Q: The target is a NUDIX hydrolase from Streptomyces.

Target sequence: MNEQLQRLASYGLACRDGNILMARIGPSSKDDHGKWMLPGGKVEHGEHPRATVIREFKEETGYDITVGPLLDFDAEHRLLTNGTDLHAVFALYEVEITGGTLTPTGHGSVDTCTWHPTPTLTTLPILPPIREMLGRLLPESR

Starting minibinder: MESKAEKLKRALEILIADKNYKYGLQARIYYIRIERNPDAVTDEMIDFARKAAAGDEEAFEVLKRLFR

A: All structures and binding changes here come from a model's predictions of each variant's interface, not from measurements.

Q: What happens with Y21S and K22P in the binder?

A: The pair is predicted to be harmful. Both sit in a binder loop, where Tyr21 has no lasting target contact and Lys22 rests against target Asp17. Proline removes a positive charge beside that acid and restricts the backbone, either of which may matter, but the variant cannot be placed reliably on the target.

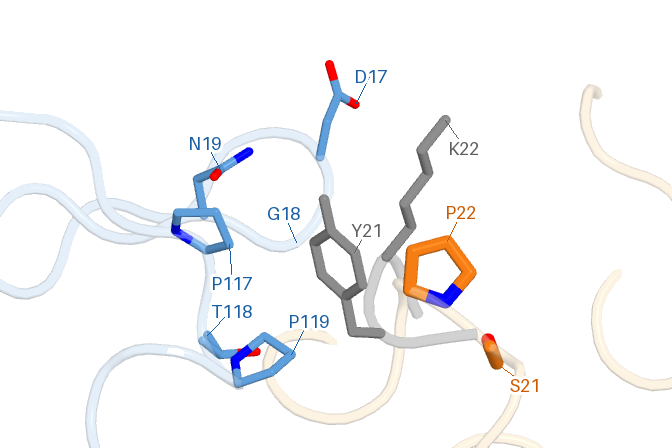
K22P and Y21S near target Asp17, Gly18, Thr118 and Pro119, with old side chains gray, new ones orange and target residues blue. Only one of the repeated predictions is pictured each time, with dashes for its possible hydrogen bonds; only those that persist from model to model count as bonds in the text.

Q: What about Y21L with L25I?

A: The calculation disfavors it. Leu25, on binder helix 2, nestles against target Leu13, Cys15 and Leu138. Isoleucine is equally nonpolar but branches closer to the backbone, so it may fit this patch less well. The new pose is uncertain, and the loop substitution could also contribute.

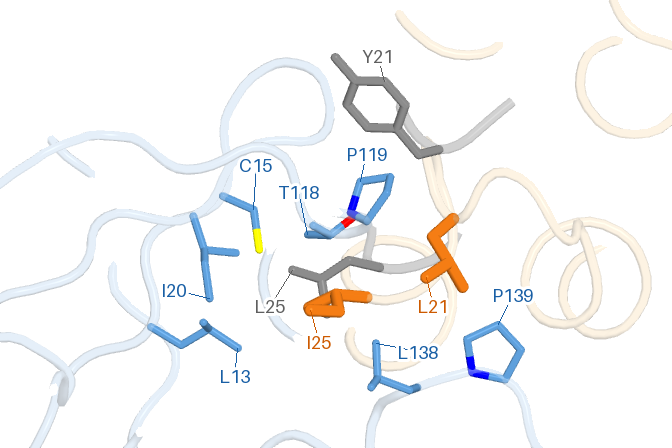
L25I and Y21L near target Leu13, Cys15, Ile20 and Leu138.

Q: How do R28K, I29V and R33K fare?

A: Together they are predicted to be harmful. On binder helix 2, Arg28 hydrogen-bonds to the backbone of target Leu137, Ile29 lies against target Glu94, and Arg33 forms a salt bridge with that glutamate. Lysine keeps the charge but lacks arginine's reach and broad hydrogen-bonding head, while valine covers less surface than isoleucine. Those are plausible costs, though no dependable pose confirms them.

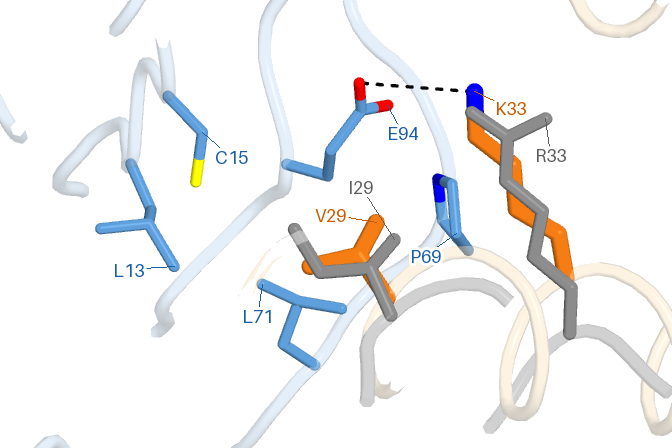
I29V and R33K near target Leu13, Pro69, Leu71 and Glu94.

Q: And K22Y, L25E and R68M?

A: This variant is strongly disfavored, and its placement is unresolved. It puts a charge where binder Leu25 meets nonpolar target residues, which is probably costly because a buried carboxylate must shed water. It also removes the positive charges of binder Lys22, beside target Asp17, and binder Arg68, paired with target Glu96.

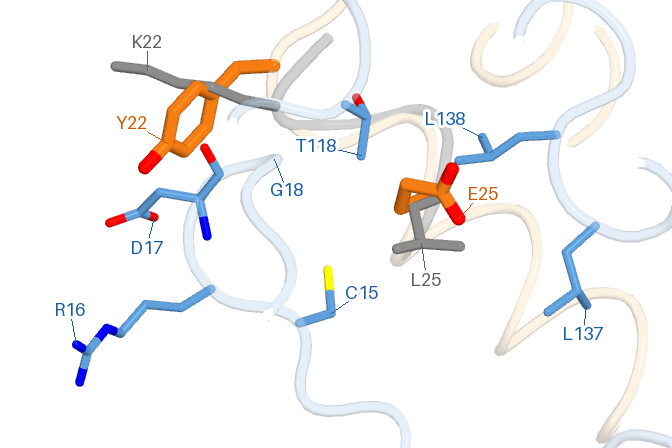
L25E and K22Y, laid onto the earlier pose, near target Cys15, Asp17 and Leu138.

Q: What do R33H and K64H do?

A: They are predicted to be harmful. Binder Arg33 touches target Pro69 and pairs with Glu94, while Lys64, on binder helix 4, only grazes target Asp17. Histidine is shorter and mostly uncharged, so it may fail to sustain the salt bridge. The new contacts cannot be read with confidence.

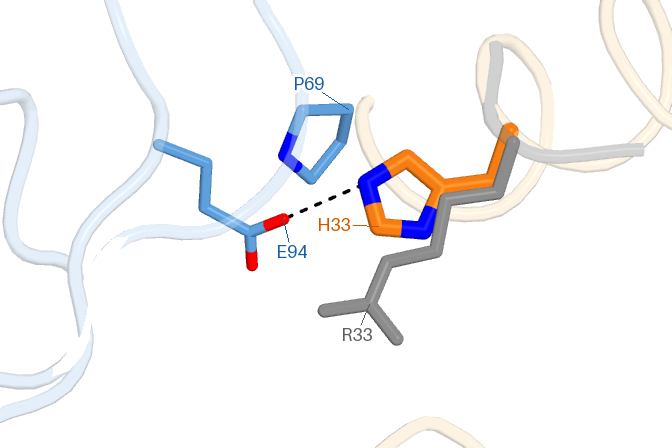
R33H near target Pro69 and Glu94.

Q: What comes of Y21W, L25S and R28Y?

A: The calculation disfavors them heavily and finds no trustworthy pose. A small, polar serine would cover little of the patch under binder Leu25, and tyrosine is unlikely to reproduce binder Arg28's bond to the target Leu137 backbone. The effect of the loop tryptophan cannot be separated from these.

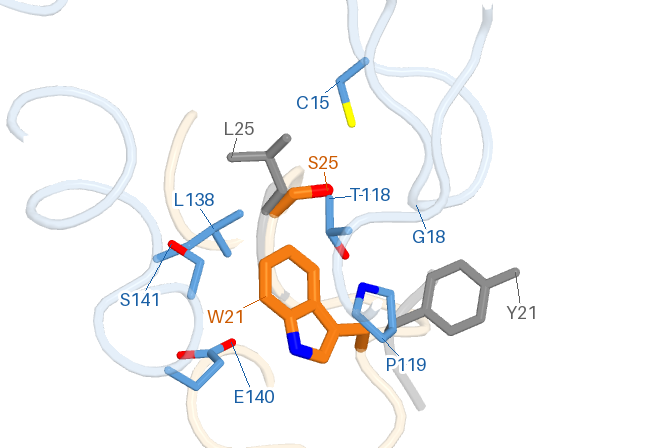
Y21W and L25S, laid onto the earlier pose, near target Cys15, Thr118, Pro119 and Leu138.

Q: How about R28F with I29L?

A: That is predicted to be very harmful. Phenylalanine's side chain cannot donate the hydrogen bond that binder Arg28 gives target Leu137, and leucine changes the shape presented to target Glu94. Losing the bond is a reasonable suspect, but the variant's pose is too uncertain to tell.

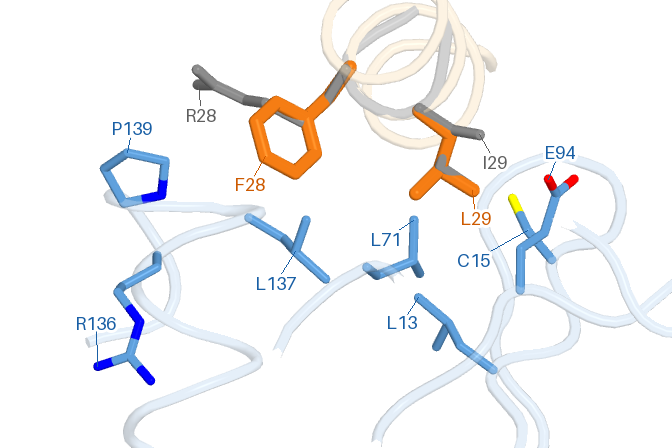
R28F and I29L, laid onto the earlier pose, near target Leu71, Glu94 and Leu137.

Q: And L25M with I32V?

A: The pair is disfavored, again without a reliable placement. Methionine is more flexible than binder Leu25, and valine is shorter than binder Ile32, which leans on target Leu71 from helix 2. Both remain nonpolar, suggesting that shape matters as well as hydrophobicity.

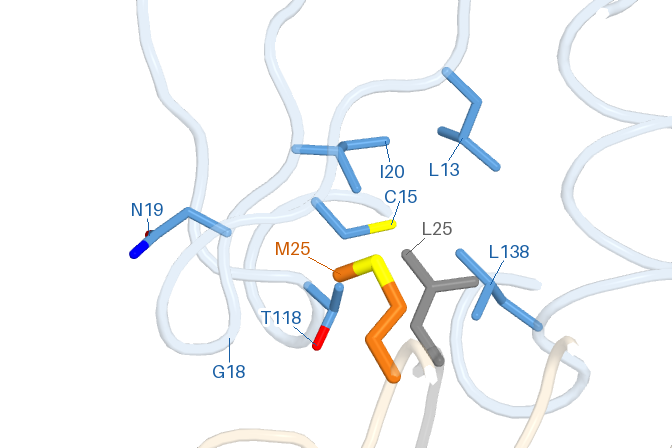
L25M near target Leu13, Cys15, Ile20 and Leu138.

Q: What happens with I32L and K64E?

A: This variant is predicted to be helpful and replaces the starting sequence as the best design so far. Binder Leu32 only brushes target Leu71 and Leu137, but binder Glu64 hydrogen-bonds to the backbone of target Asp17, despite their like charges. Binder Lys22 shifts from target Asp17 to Gly18, binder Tyr23 joins it there, and binder Gln26 meets target Arg16. These gains around the target loop may outweigh binder Arg36's lost bond to the target Leu70 backbone, though neither substitution can be credited alone.

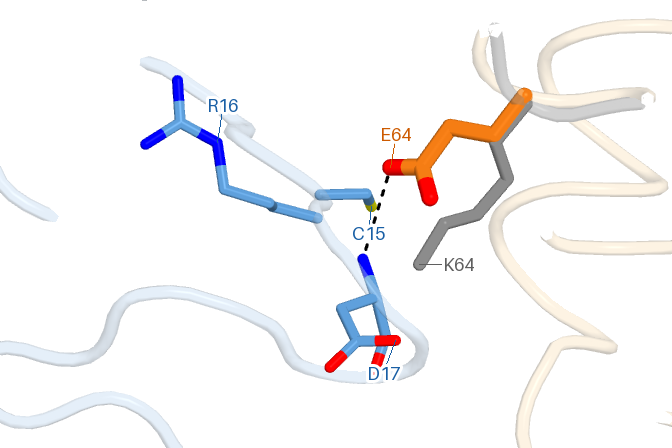
K64E near target Cys15, Arg16 and Asp17, with the old binder laid onto the new pose.

Q: Building on that, what do S3T and V41A do?

A: They are predicted to be harmless but bring no gain, so they are not kept. Neither binder loop position holds a target contact before or after. Binder Arg36 loses a salt bridge to target Glu94 at no apparent cost.

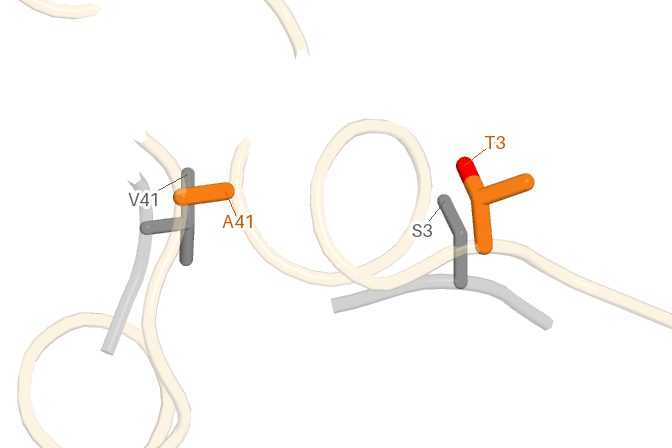
S3T and V41A, with no target residue close enough to be drawn.

Q: What about K19R and R65K?

A: The calculation is indifferent, and the best design so far stands. In the binder loop, Lys19 touches target Ser141, and arginine reaches Pro139 as well. Position 65, on helix 4, makes no lasting contact either way. Both charges are preserved, and the added contact seems to count for little.

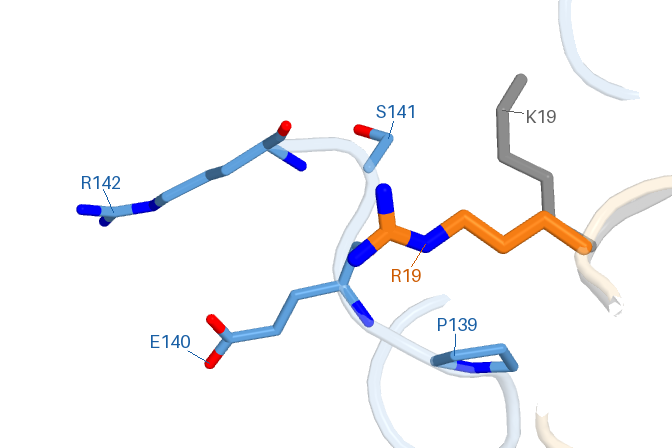
K19R near target Pro139, Glu140, Ser141 and Arg142.

Q: How do L25R and Q26I fare?

A: They are predicted to be very harmful, leaving no credible pose. Binder Leu25 sits among target Leu13, Cys15, Thr118, Leu137 and Leu138, a setting probably ill suited to a long, charged arginine. Its helix neighbor Gln26 hydrogen-bonds to the backbone of target Asp17 and Gly18, which isoleucine's side chain cannot do.

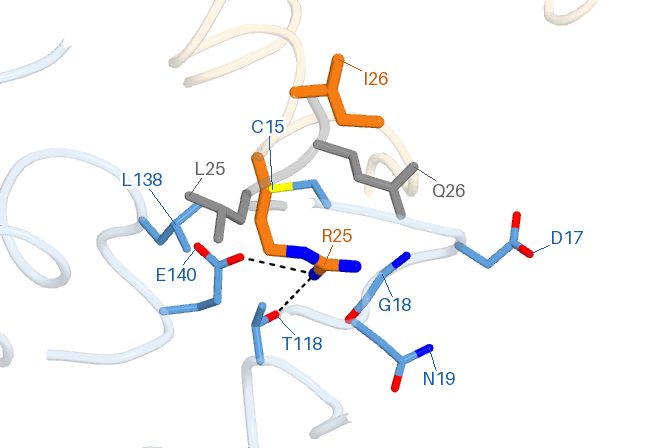
L25R and Q26I near target Cys15, Asp17, Gly18 and Leu138.

Q: And G24A, E57D and E61K?

A: The calculation favors them, and all three are carried forward. On binder helix 4, Glu61 lies near the similarly charged target Asp17, whereas lysine touches it lightly and presumably relieves the repulsion. Binder positions 24 and 57 have no steady contacts, although alanine could stabilize helix 2, so the credit is uncertain. Binder Lys22 also moves from target Gly18 to Pro119.

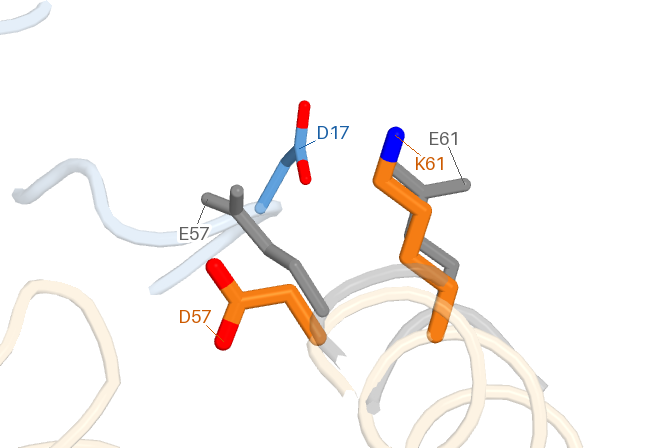
E61K and E57D with target Asp17.

Q: What comes of L25A, R28P and E64D?

A: The set is strongly disfavored, with no clear pose. Alanine would give up much of binder Leu25's contact with target Cys15, Thr118 and Leu137. Proline removes binder Arg28's hydrogen-bonding side chain and may distort helix 2, while the shorter binder Asp64 may not reach the target Asp17 backbone.

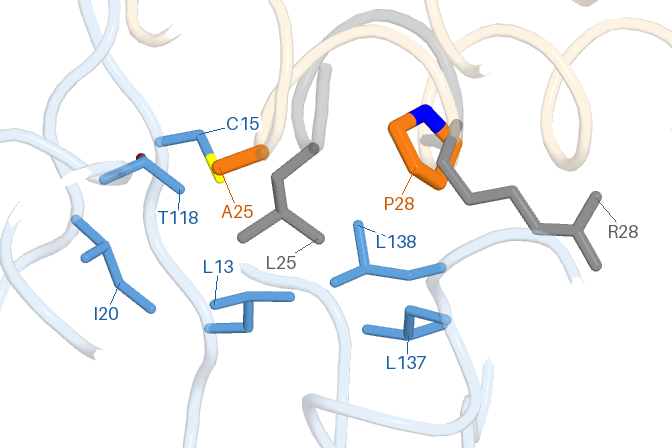
L25A and R28P, laid onto the earlier pose, near target Cys15, Thr118 and Leu137.

Q: What do I29N and R68Q do?

A: They are predicted to be very harmful. Binder Ile29 spans target Leu13, Leu71 and Glu94; asparagine gains a hydrogen bond to Glu94 but leaves both leucines. Binder Gln68 merely skims target Glu96 where arginine forms a salt bridge, and binder Arg28 loses its bond to target Leu137. Neither the new polar bond nor added contacts from binder Tyr21 appear to repay those losses.

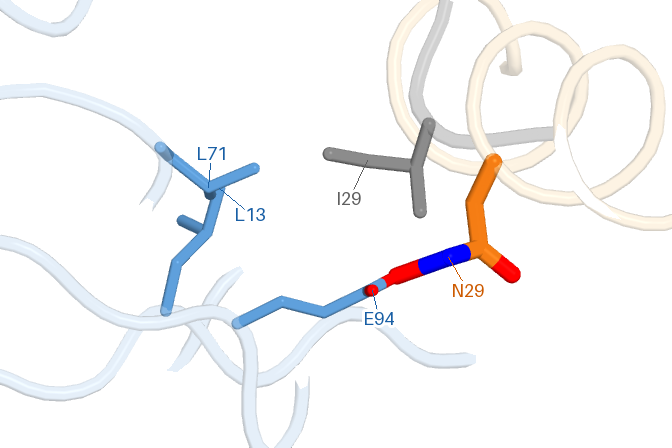
I29N near target Leu13, Leu71 and Glu94.

Q: How about K19R combined with Y21S?

A: The combination is predicted to be helpful and becomes the best design so far. Binder position 19 loses its contact with target Leu138, and binder Ser21 only brushes target Thr118 and Pro119, so their own contacts explain little. The loop may settle differently, since binder Lys22 regains target Gly18 and adds a backbone hydrogen bond to target Thr118. Binder Leu25 also trades target Cys15 for Ile20. Each substitution appears earlier without benefit, but with different partners and backgrounds.

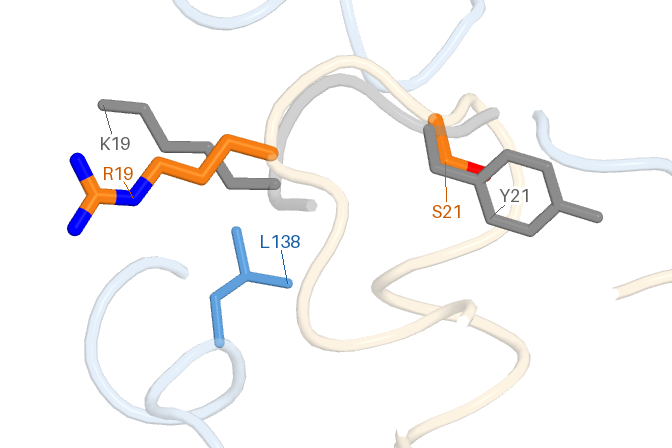
K19R and Y21S with target Leu138.

Q: What happens with Y31H and K61E?

A: The calculation disfavors them. Binder Lys61 rests against target Asp17, and glutamate loses that contact; binder Gln26 also parts from target Arg16. Position 31, on helix 2, has no lasting contact in either form. This supports a preference for positive over negative charge at position 61, although Y31H could act indirectly.

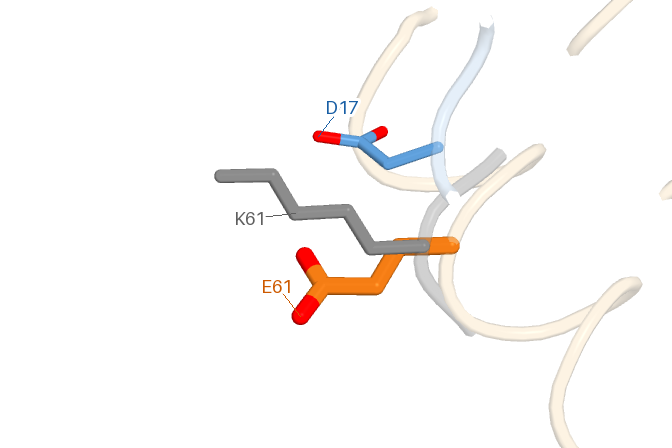
K61E with target Asp17.

Q: And K22E, Y23F and R36A?

A: They are predicted to be very harmful. Binder Glu22 stays against target Gly18 and Pro119 but loses the backbone bond to Thr118. Binder Phe23, lacking tyrosine's hydroxyl, keeps target Gly18 but loses Asp17, and binder Ala36 reaches neither target Pro69 nor Glu94. Since the Arg36 salt bridge disappears harmlessly in an earlier variant, the other losses may matter more.

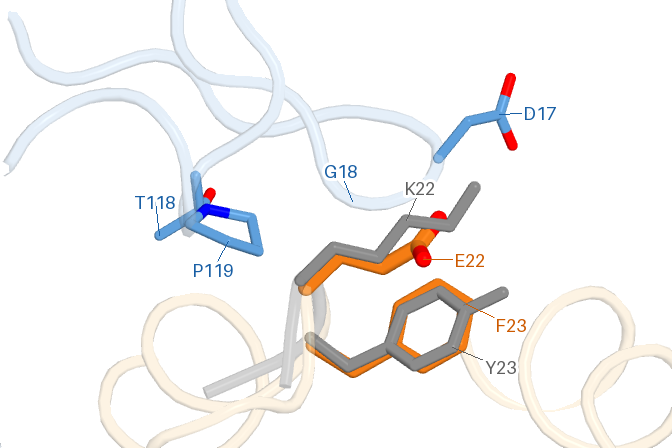
K22E and Y23F near target Asp17, Gly18, Thr118 and Pro119.

Q: Which design comes out best overall?

A: It carries K19R, Y21S, G24A, I32L, E57D, E61K and K64E. The calculation favors it greatly over the start, and its predicted interface is confident.

Final sequence: MESKAEKLKRALEILIADRNSKYALQARIYYLRIERNPDAVTDEMIDFARKAAAGDDEAFKVLERLFR

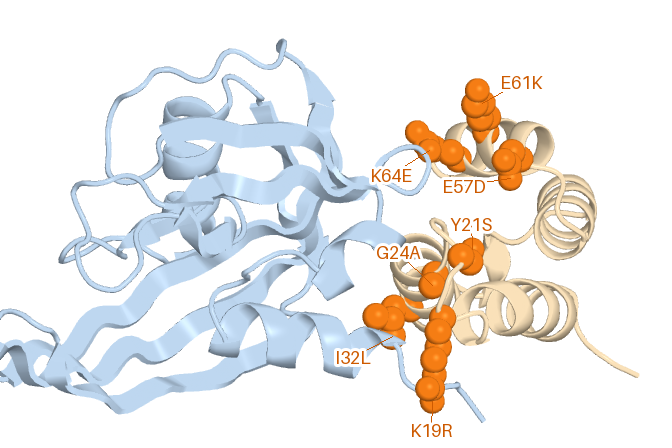
The whole final complex, with the target pale blue, the binder pale orange and side chains that differ from the start as orange spheres.

Q: What does this target want from a binder?

A: The predictions favor a helix with a closely fitted nonpolar center and polar anchors around it. Binder Leu25 covers target Ile20, Thr118, Leu137 and Leu138, while binder Ile29 covers target Leu13 and Leu71. Binder Gln26 and Arg28 supply hydrogen bonds to the target backbone, and binder Arg33 pairs with target Glu94 and Glu96, with Arg36 as an apparently less essential partner for Glu94.

Around target Asp17 and Gly18, they favor binder Lys22 and Tyr23, lysine over glutamate at position 61, and a glutamate at 64 that reaches the target backbone.

They argue against small, polar or charged residues at binder position 25, a polar residue at 29, and replacing the arginines at 28 and 33. Even variants with conservative substitutions at those positions are disfavored. Because every variant changes several residues, each single-position preference remains an inference.